A binder at this site must accommodate two kinds of chemistry at once: acidic side chains, which favor water or polar partners, and aliphatic ones, which favor burial. Both lie among the helices and loops of the target, a carph-isopro domain-containing protein from an unclassified Bradyrhizobium.

The target sequence, possibly one domain of that protein, is: MVQTSVPDMITSDSLIDALGGTKFVAAKLGVSPSTVSCWRERGIPSARWLAIVELASELGVEGVTLDALARLGGRA

The starting binder is a nanobody (VHH): QVQLQESGGGLVQAGGSLRLSCAASGGPIRRYNMAWFRQAPGKAREFAAGIAAFSGRTDYEDSVKGRFTISRDNAKNTMYLQMNSLKPEDTAVYYCAAVLSIDTTGLGREERYKYWGKGTQVTVSS

The predicted pose of the binder on its target:
Amino acid sequence: MVQTSVPDMITSDSLIDALGGTKFVAAKLGVSPSTVSCWRERGIPSARWLAIVELASELGVEGVTLDALARLGGRA
Amino acid sequence: QVQLQESGGGLVQAGGSLRLSCAASGGPIRRYNMAWFRQAPGKAREFAAGIAAFSGRTDYEDSVKGRFTISRDNAKNTMYLQMNSLKPEDTAVYYCAAVLSIDTTGLGREERYKYWGKGTQVTVSS
């Protein structure tokens, strides 16, 4: 089995931290902090990916594209 | 968004040690890929050491491996470069650099860094 995750790839957990942390992301997306905490472990739902890309762009977080999110969510 | 200020440079004899500091403001350094680059007189700026956002995975240019150690203190919002066994060829202006990116590959790619300090001079005498 070829693993597509490597130690130097960001995870949903570290992406949420890069975006400002659980409480901040929750406030920005209009969801509960517990919802965002779940995302750290289970991945970010694809319905939210465009909002995540927009938030990353606002914050100047490089590399957050739909393609990157697809690779992140499909390979845990 | 983040502002960087280097310190700790100076004159040191070959074989000696220095520790450079890069104090950051405007954002927590844990979120940034960060690196030290150096530029010797008459040469292009080159990568020395890098530290990845979050995981803290480090990477080093071959000529400094085993002699230099990059680290960070998230509570002080400061990155460090411990330089041991210094050689005259380590003489350079040392710059700290940062970028807020989820891609932690290519820590040595100068073009990826968006925020830069003004540099601190390190001179190693023989």

Numbering is sequential along each chain and follows no antibody scheme. All structures and binding effects described here are computed, and none has been tested by experiment.

Round 1 makes the swap L100I in CDR3, where L100 rests against target V61 and shares a backbone hydrogen bond with target E62. The modeled complex suggests much tighter binding than in the starting design, and the swap is carried forward. I100 keeps those contacts, while binder R31 gains a salt bridge to target D17 and packing against D17 and A18. The branched side chain may help seat the binder, although its own contacts do not explain the gain.

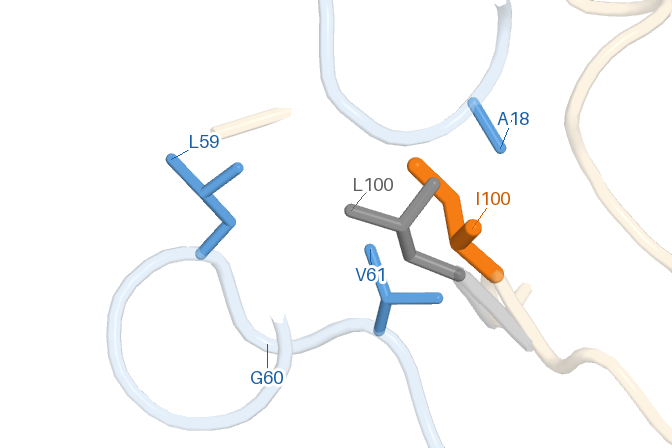
L100I is shown with the old side chain in gray, the new one in orange, and target A18, L59, G60 and V61 in blue. The close-ups each come from a single predicted structure, whose polar contacts are dashed; the discussion ignores those that don't recur across predictions.

Round 2 combines R31Y, S101F, I102F and K114P. R31 engages target D17 and A18, S101 and K114 contact target E62, and I102 sits among target M9, I10, G63, V64 and A68. With these swaps, predicted affinity falls sharply. No reliable placement of the binder emerges. Lost positive charge, aromatic crowding and a proline-constrained backbone are all plausible causes.

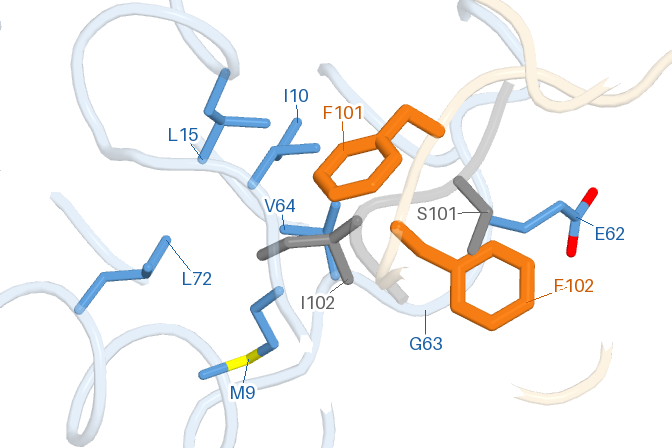
I102F and S101F are laid onto the earlier design's pose near target I10, L15, E62 and V64.

Round 3 tests R30S, R31K, S101T and K114R. The CDR1 arginines form salt bridges with target D17, S101 hydrogen-bonds to the backbone of target E62, and K114 lies against that glutamate. In the prediction, this mutant looks like a large step backward. Its binding geometry is uncertain. Weaker pairing with D17 could contribute, but no swap is isolated.

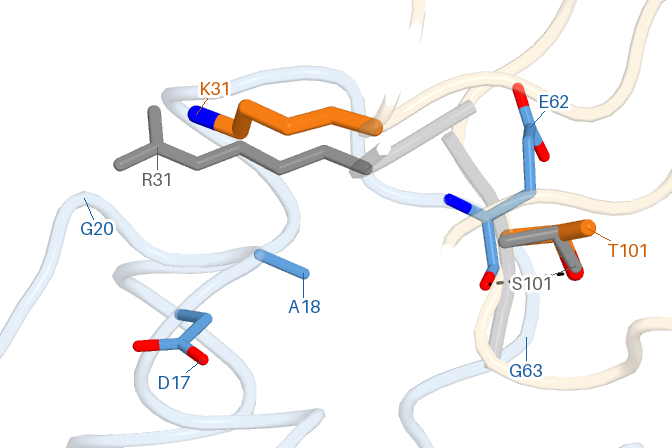
R31K and S101T appear with target D17, A18, G20, E62 and G63.

Round 4 pairs A53S in CDR2 with D103K in CDR3. A53 only grazes target I10, as D103 does target D8. The variant has lower computed affinity than the best design so far. S53 makes no lasting contact, while K103 packs against target E62 and G63. Binder S101 and R112 also gain contacts with E62, and R31 bonds to the backbone of target A18, but R30 and R31 lose their salt bridges to target D17. That loss may outweigh the gains.

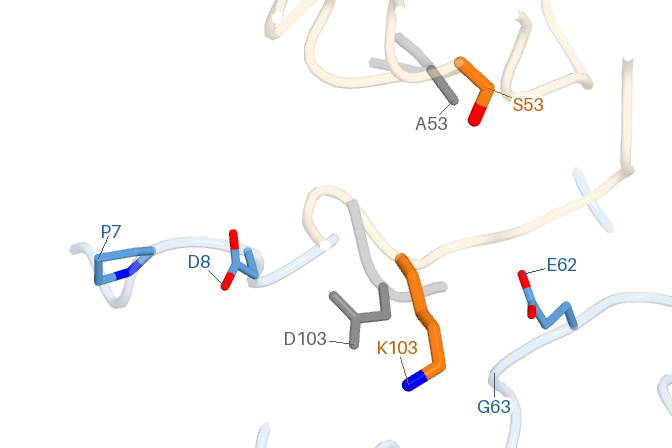
D103K and A53S are shown with target P7, D8, E62 and G63.

Round 5 introduces R31Y, I100V, S101K and T105V. R31 pairs with target D17, I100 and S101 lie along target V61 and E62, and T105 touches target P7 and D8. The model suggests that these swaps greatly loosen binding. The new contacts cannot be assigned with confidence. As in round 2, tyrosine removes a charge facing D17, which is one possible cause among several.

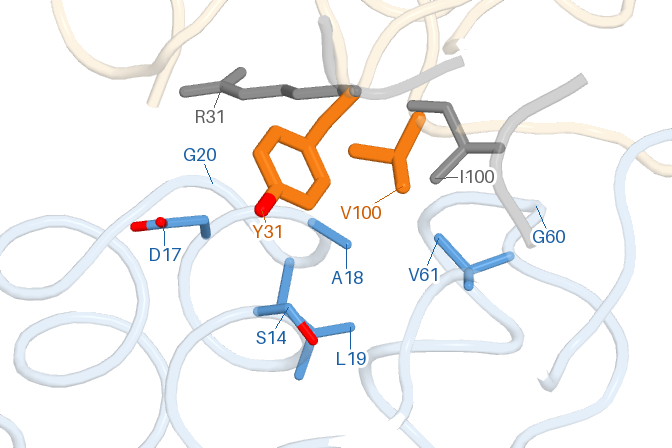
R31Y and I100V appear with target D17, A18, G20 and V61.

Round 6 makes the swaps R31N, F54H, I100V and D103N. R31 and F54 both meet target D17 and A18, with F54 also covering target I10 and S14. I100 contacts target V61 and E62, and D103 brushes target D8. With this set, expected affinity drops steeply. The bound arrangement is unresolved, perhaps because the target helix loses a charged partner and a nonpolar cover together.

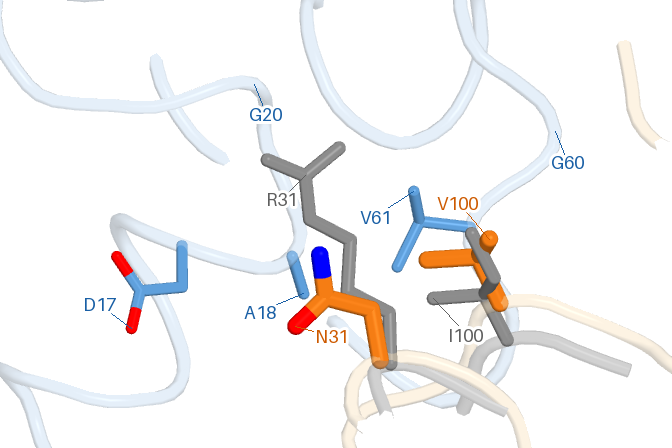
I100V and R31N are shown with target D17, A18, G20, G60 and V61.

Round 7 alters CDR3 through V99R, I102V, T105N and K114H. V99 skims target E62 and K114 rests on it, I102 occupies the patch around target I10 and V64, and T105 meets target P7 and D8. The modeled mutant looks much weaker than the best design so far. It yields no dependable pose, so contacts cannot apportion the loss.

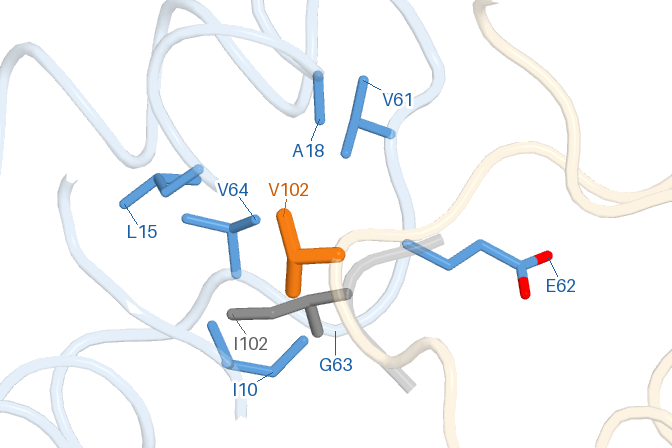
I102V appears among target I10, L15, E62, G63 and V64.

Round 8 tests T104I alone. T104 hydrogen-bonds to the backbone of target D8 through both its own backbone and its hydroxyl. Predicted affinity for this variant is far lower. The binder cannot be placed reliably. Isoleucine lacks the hydroxyl, which may be needed to secure CDR3 in this arrangement of the interface.

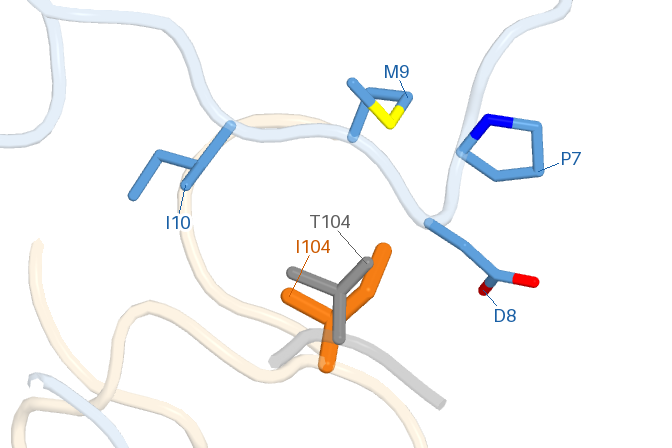
T104I is shown beside target P7, D8, M9 and I10.

Round 9 isolates I102V. I102 packs against target M9, I10, G63, V64 and A68, and its backbone bonds to those of target I10 and E62. The modeled complex points to much looser binding. V102 preserves the backbone bonds but no longer reaches M9 or A68, and a new salt bridge from binder K114 to E62 does not compensate. Losing one methylene group probably leaves the nonpolar patch underfilled.

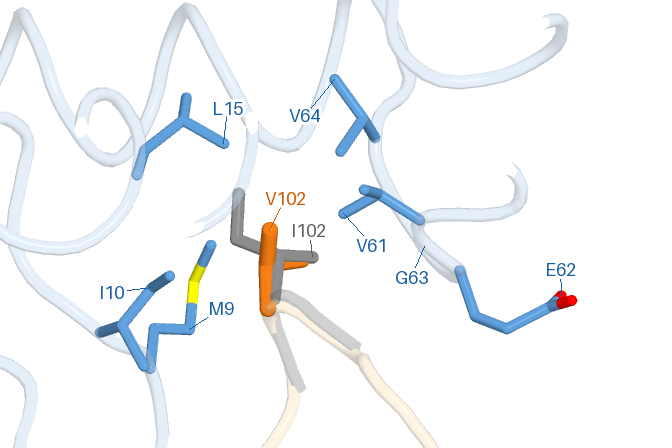
I102V is shown among target M9, I10, L15, G63 and V64.

Round 10 joins A53S and T104I, at residues that respectively graze target I10 and hydrogen-bond to target D8. With both swaps, computed affinity falls markedly. No trustworthy geometry results. The outcome resembles that of T104I alone, with no sign that serine makes up for the lost hydroxyl.

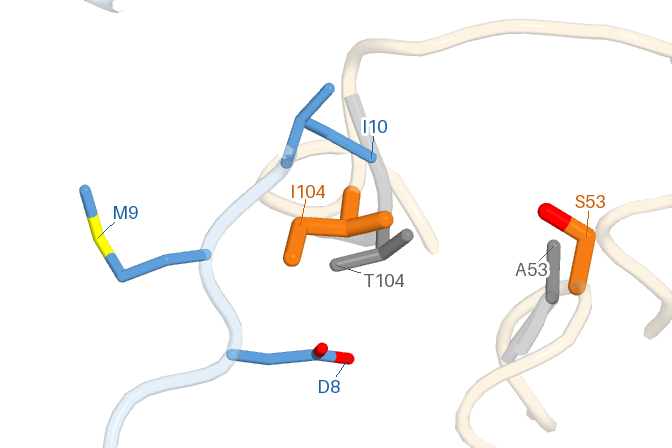
T104I and A53S appear with target D8, M9 and I10.

Round 11 examines A53S by itself, replacing an alanine in marginal contact with target I10. In the model, this mutant looks like a major setback. Its pose is uncertain, and so slight an original contact does not explain the loss.

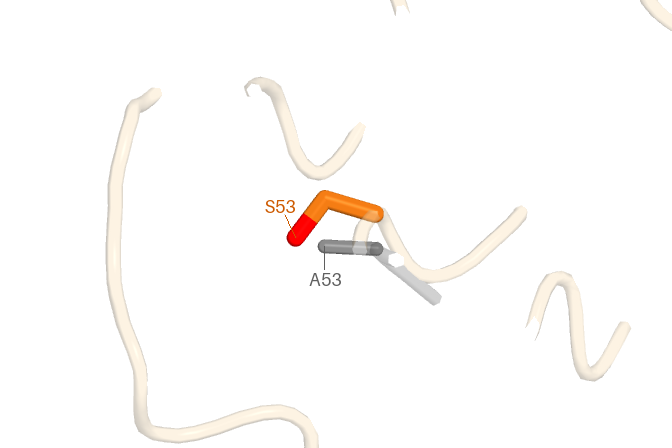
A53S is shown with no target residue close enough to be drawn.

Round 12 combines the reversion I100L with G108D. I100 contacts target V61 and E62, whereas G108 has no persistent target partner. The variant's expected affinity is far below that of the best design so far. The model settles on no clear complex. Undoing round 1 probably contributes, and replacing a flexible glycine with an acid may add a penalty.

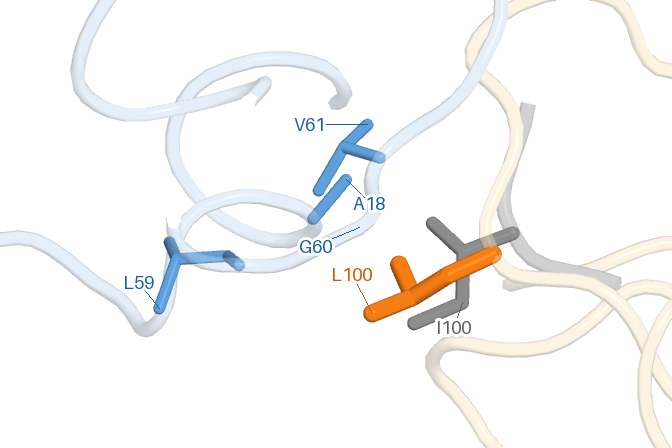
I100L appears beside target A18, L59, G60 and V61.

Round 13 tests D103K alone, at a residue that lightly touches target D8. The modeled complex suggests essentially unchanged binding, and the swap is not retained. K103 only brushes target D8, M9 and E62. Binder S101 and T104 gain contacts, while R31 loses its packing on target A18 and K114 its packing on E62. These changes may roughly cancel.

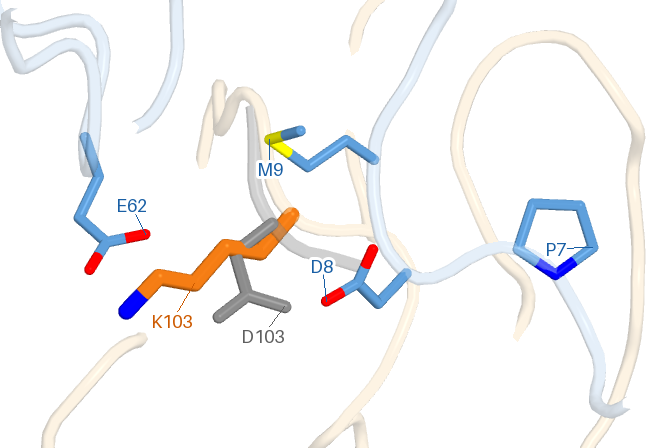
D103K is shown with target P7, D8, M9 and E62.

Round 14 applies F54V, R57N, T105S and K114Y. F54 covers target I10, S14, D17 and A18, and R57 forms a salt bridge with target D8. T105 touches target P7 and D8, and K114 meets target E62. With these swaps, predicted affinity declines severely. The interface is not confidently defined, and either reduced packing or lost charge could be responsible.

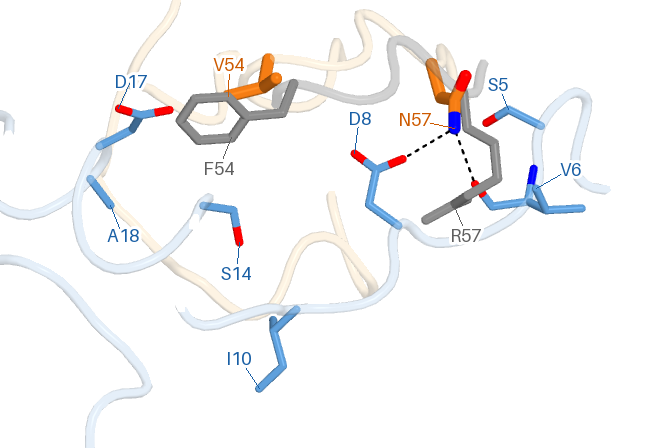
F54V and R57N appear with target D8, I10, S14, D17 and A18.

Round 15 makes the single swap R57S at the CDR2 arginine paired with target D8. By computation, the mutant looks far weaker. No convincing docking arrangement is found, which suggests that this design depends on the salt bridge to D8.

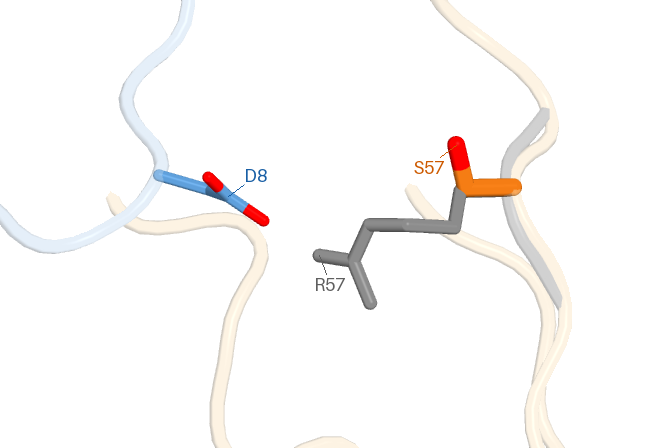
R57S is laid onto the earlier design's pose beside target D8.

Round 16 isolates F54H, at the ring that spans target I10, S14, D17 and A18. The variant has much lower modeled affinity, and the best design so far still carries only L100I. The histidine's contacts cannot be established. Its smaller, more polar ring is probably a poorer cover for I10 and the adjacent helix.

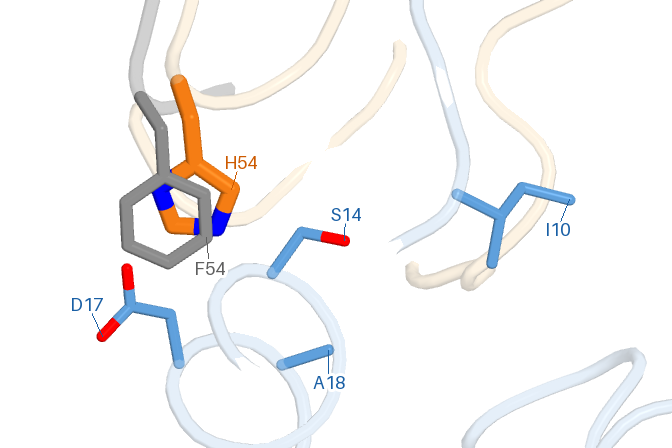
F54H is shown with target I10, S14, D17 and A18.

Round 17 combines A53S, S55T, I100R and D103K. A53 and D103 graze target I10 and D8, respectively, S55 has no stable contact, and I100 lies against target V61 while bonding to the backbone of target E62. The modeled complex suggests tighter binding, and all four swaps are carried forward.

The binder shifts on the target. R100 preserves the contacts of I100 and adds a hydrogen bond to the backbone of target A18. K103 packs against target E62 and G63, T55 skims target D8 and M9, and S53 has no steady partner. Elsewhere, binder S101 gains a hydrogen bond to E62, I102 reaches target L15, R31 moves its packing from target D17 and A18 to G20, and F54 leaves target I10. The long arginine may favor the new pose by linking the target's helix and loop, but it is not tested alone. The shift may also explain why A53S is now tolerated.

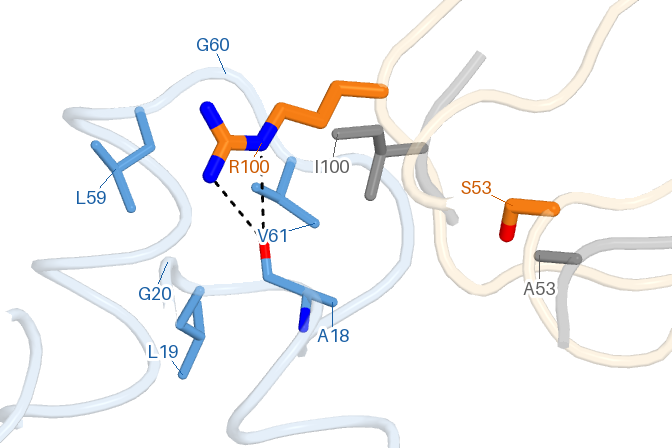
I100R and A53S appear with target A18, L19, G20, L59, G60 and V61.

Round 18 applies R57S and T104I to this new background, in which R57 only brushes target D8 and T104 rests against it. With the pair, predicted affinity rises, and both swaps are kept. S57 has no sustained contact, while I104 packs against target D8 and M9 and forms a backbone hydrogen bond with D8. Binder F54 regains its packing on target I10, I102 recovers its backbone bond to I10, and T105 meets D8, although R112 loses its packing on target E62.

Each swap alone is strongly unfavorable in the earlier model. A likely explanation is that the shifted pose no longer uses the R57 salt bridge or the T104 hydroxyl bond, leaving little to lose by replacing them. The separate contributions of the two swaps remain unknown.

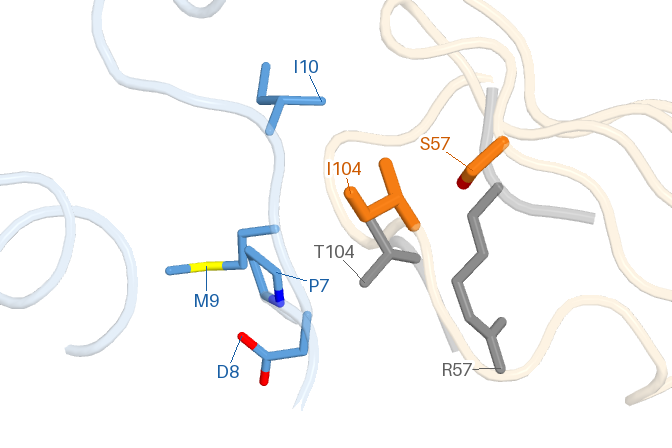
T104I and R57S are shown with target P7, D8, M9 and I10.

The round 18 design is the best overall, with a confidently modeled interface and much stronger predicted binding than the start. It carries A53S, S55T, R57S, L100R, D103K and T104I.

Its sequence is: QVQLQESGGGLVQAGGSLRLSCAASGGPIRRYNMAWFRQAPGKAREFAAGIASFTGSTDYEDSVKGRFTISRDNAKNTMYLQMNSLKPEDTAVYYCAAVRSIKITGLGREERYKYWGKGTQVTVSS

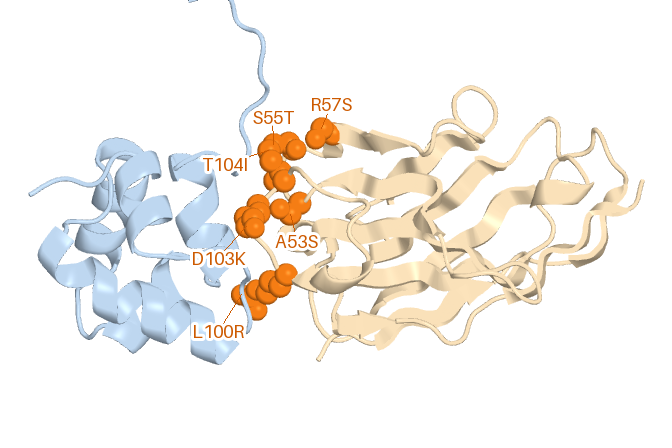
The whole final complex shows the target in pale blue and the binder in pale orange, with side chains that differ from the start as orange spheres.

The predictions favor a binder with a nonpolar center and basic residues facing the target's acids. At the center, binder position 102 is best served by isoleucine, which packs against target I10, G63 and V64 while its backbone bonds to target I10 and E62. Binder F54 supplies a nonpolar ring over I10 and the neighboring helix. Around these, R30 and R31 pair with target D17, while the hydroxyl of S101, the long side chain of K103 and the charge of R112 engage target E62. Position 100 packs against target V61, where isoleucine is preferred to leucine, and arginine, in the favored combination, also reaches the backbone of target A18.

Preferences near target D8 appear to depend on the pose: the earlier one favors binder R57 and T104, whereas the shifted one favors S57 with I104, alongside T105. The models argue against shortening I102, replacing F54 with a more polar ring, or introducing A53S alone, and every combination that gives up an arginine facing D17 fares poorly. They also discourage removing a polar side chain while the current pose still relies on its salt bridge or hydrogen bond.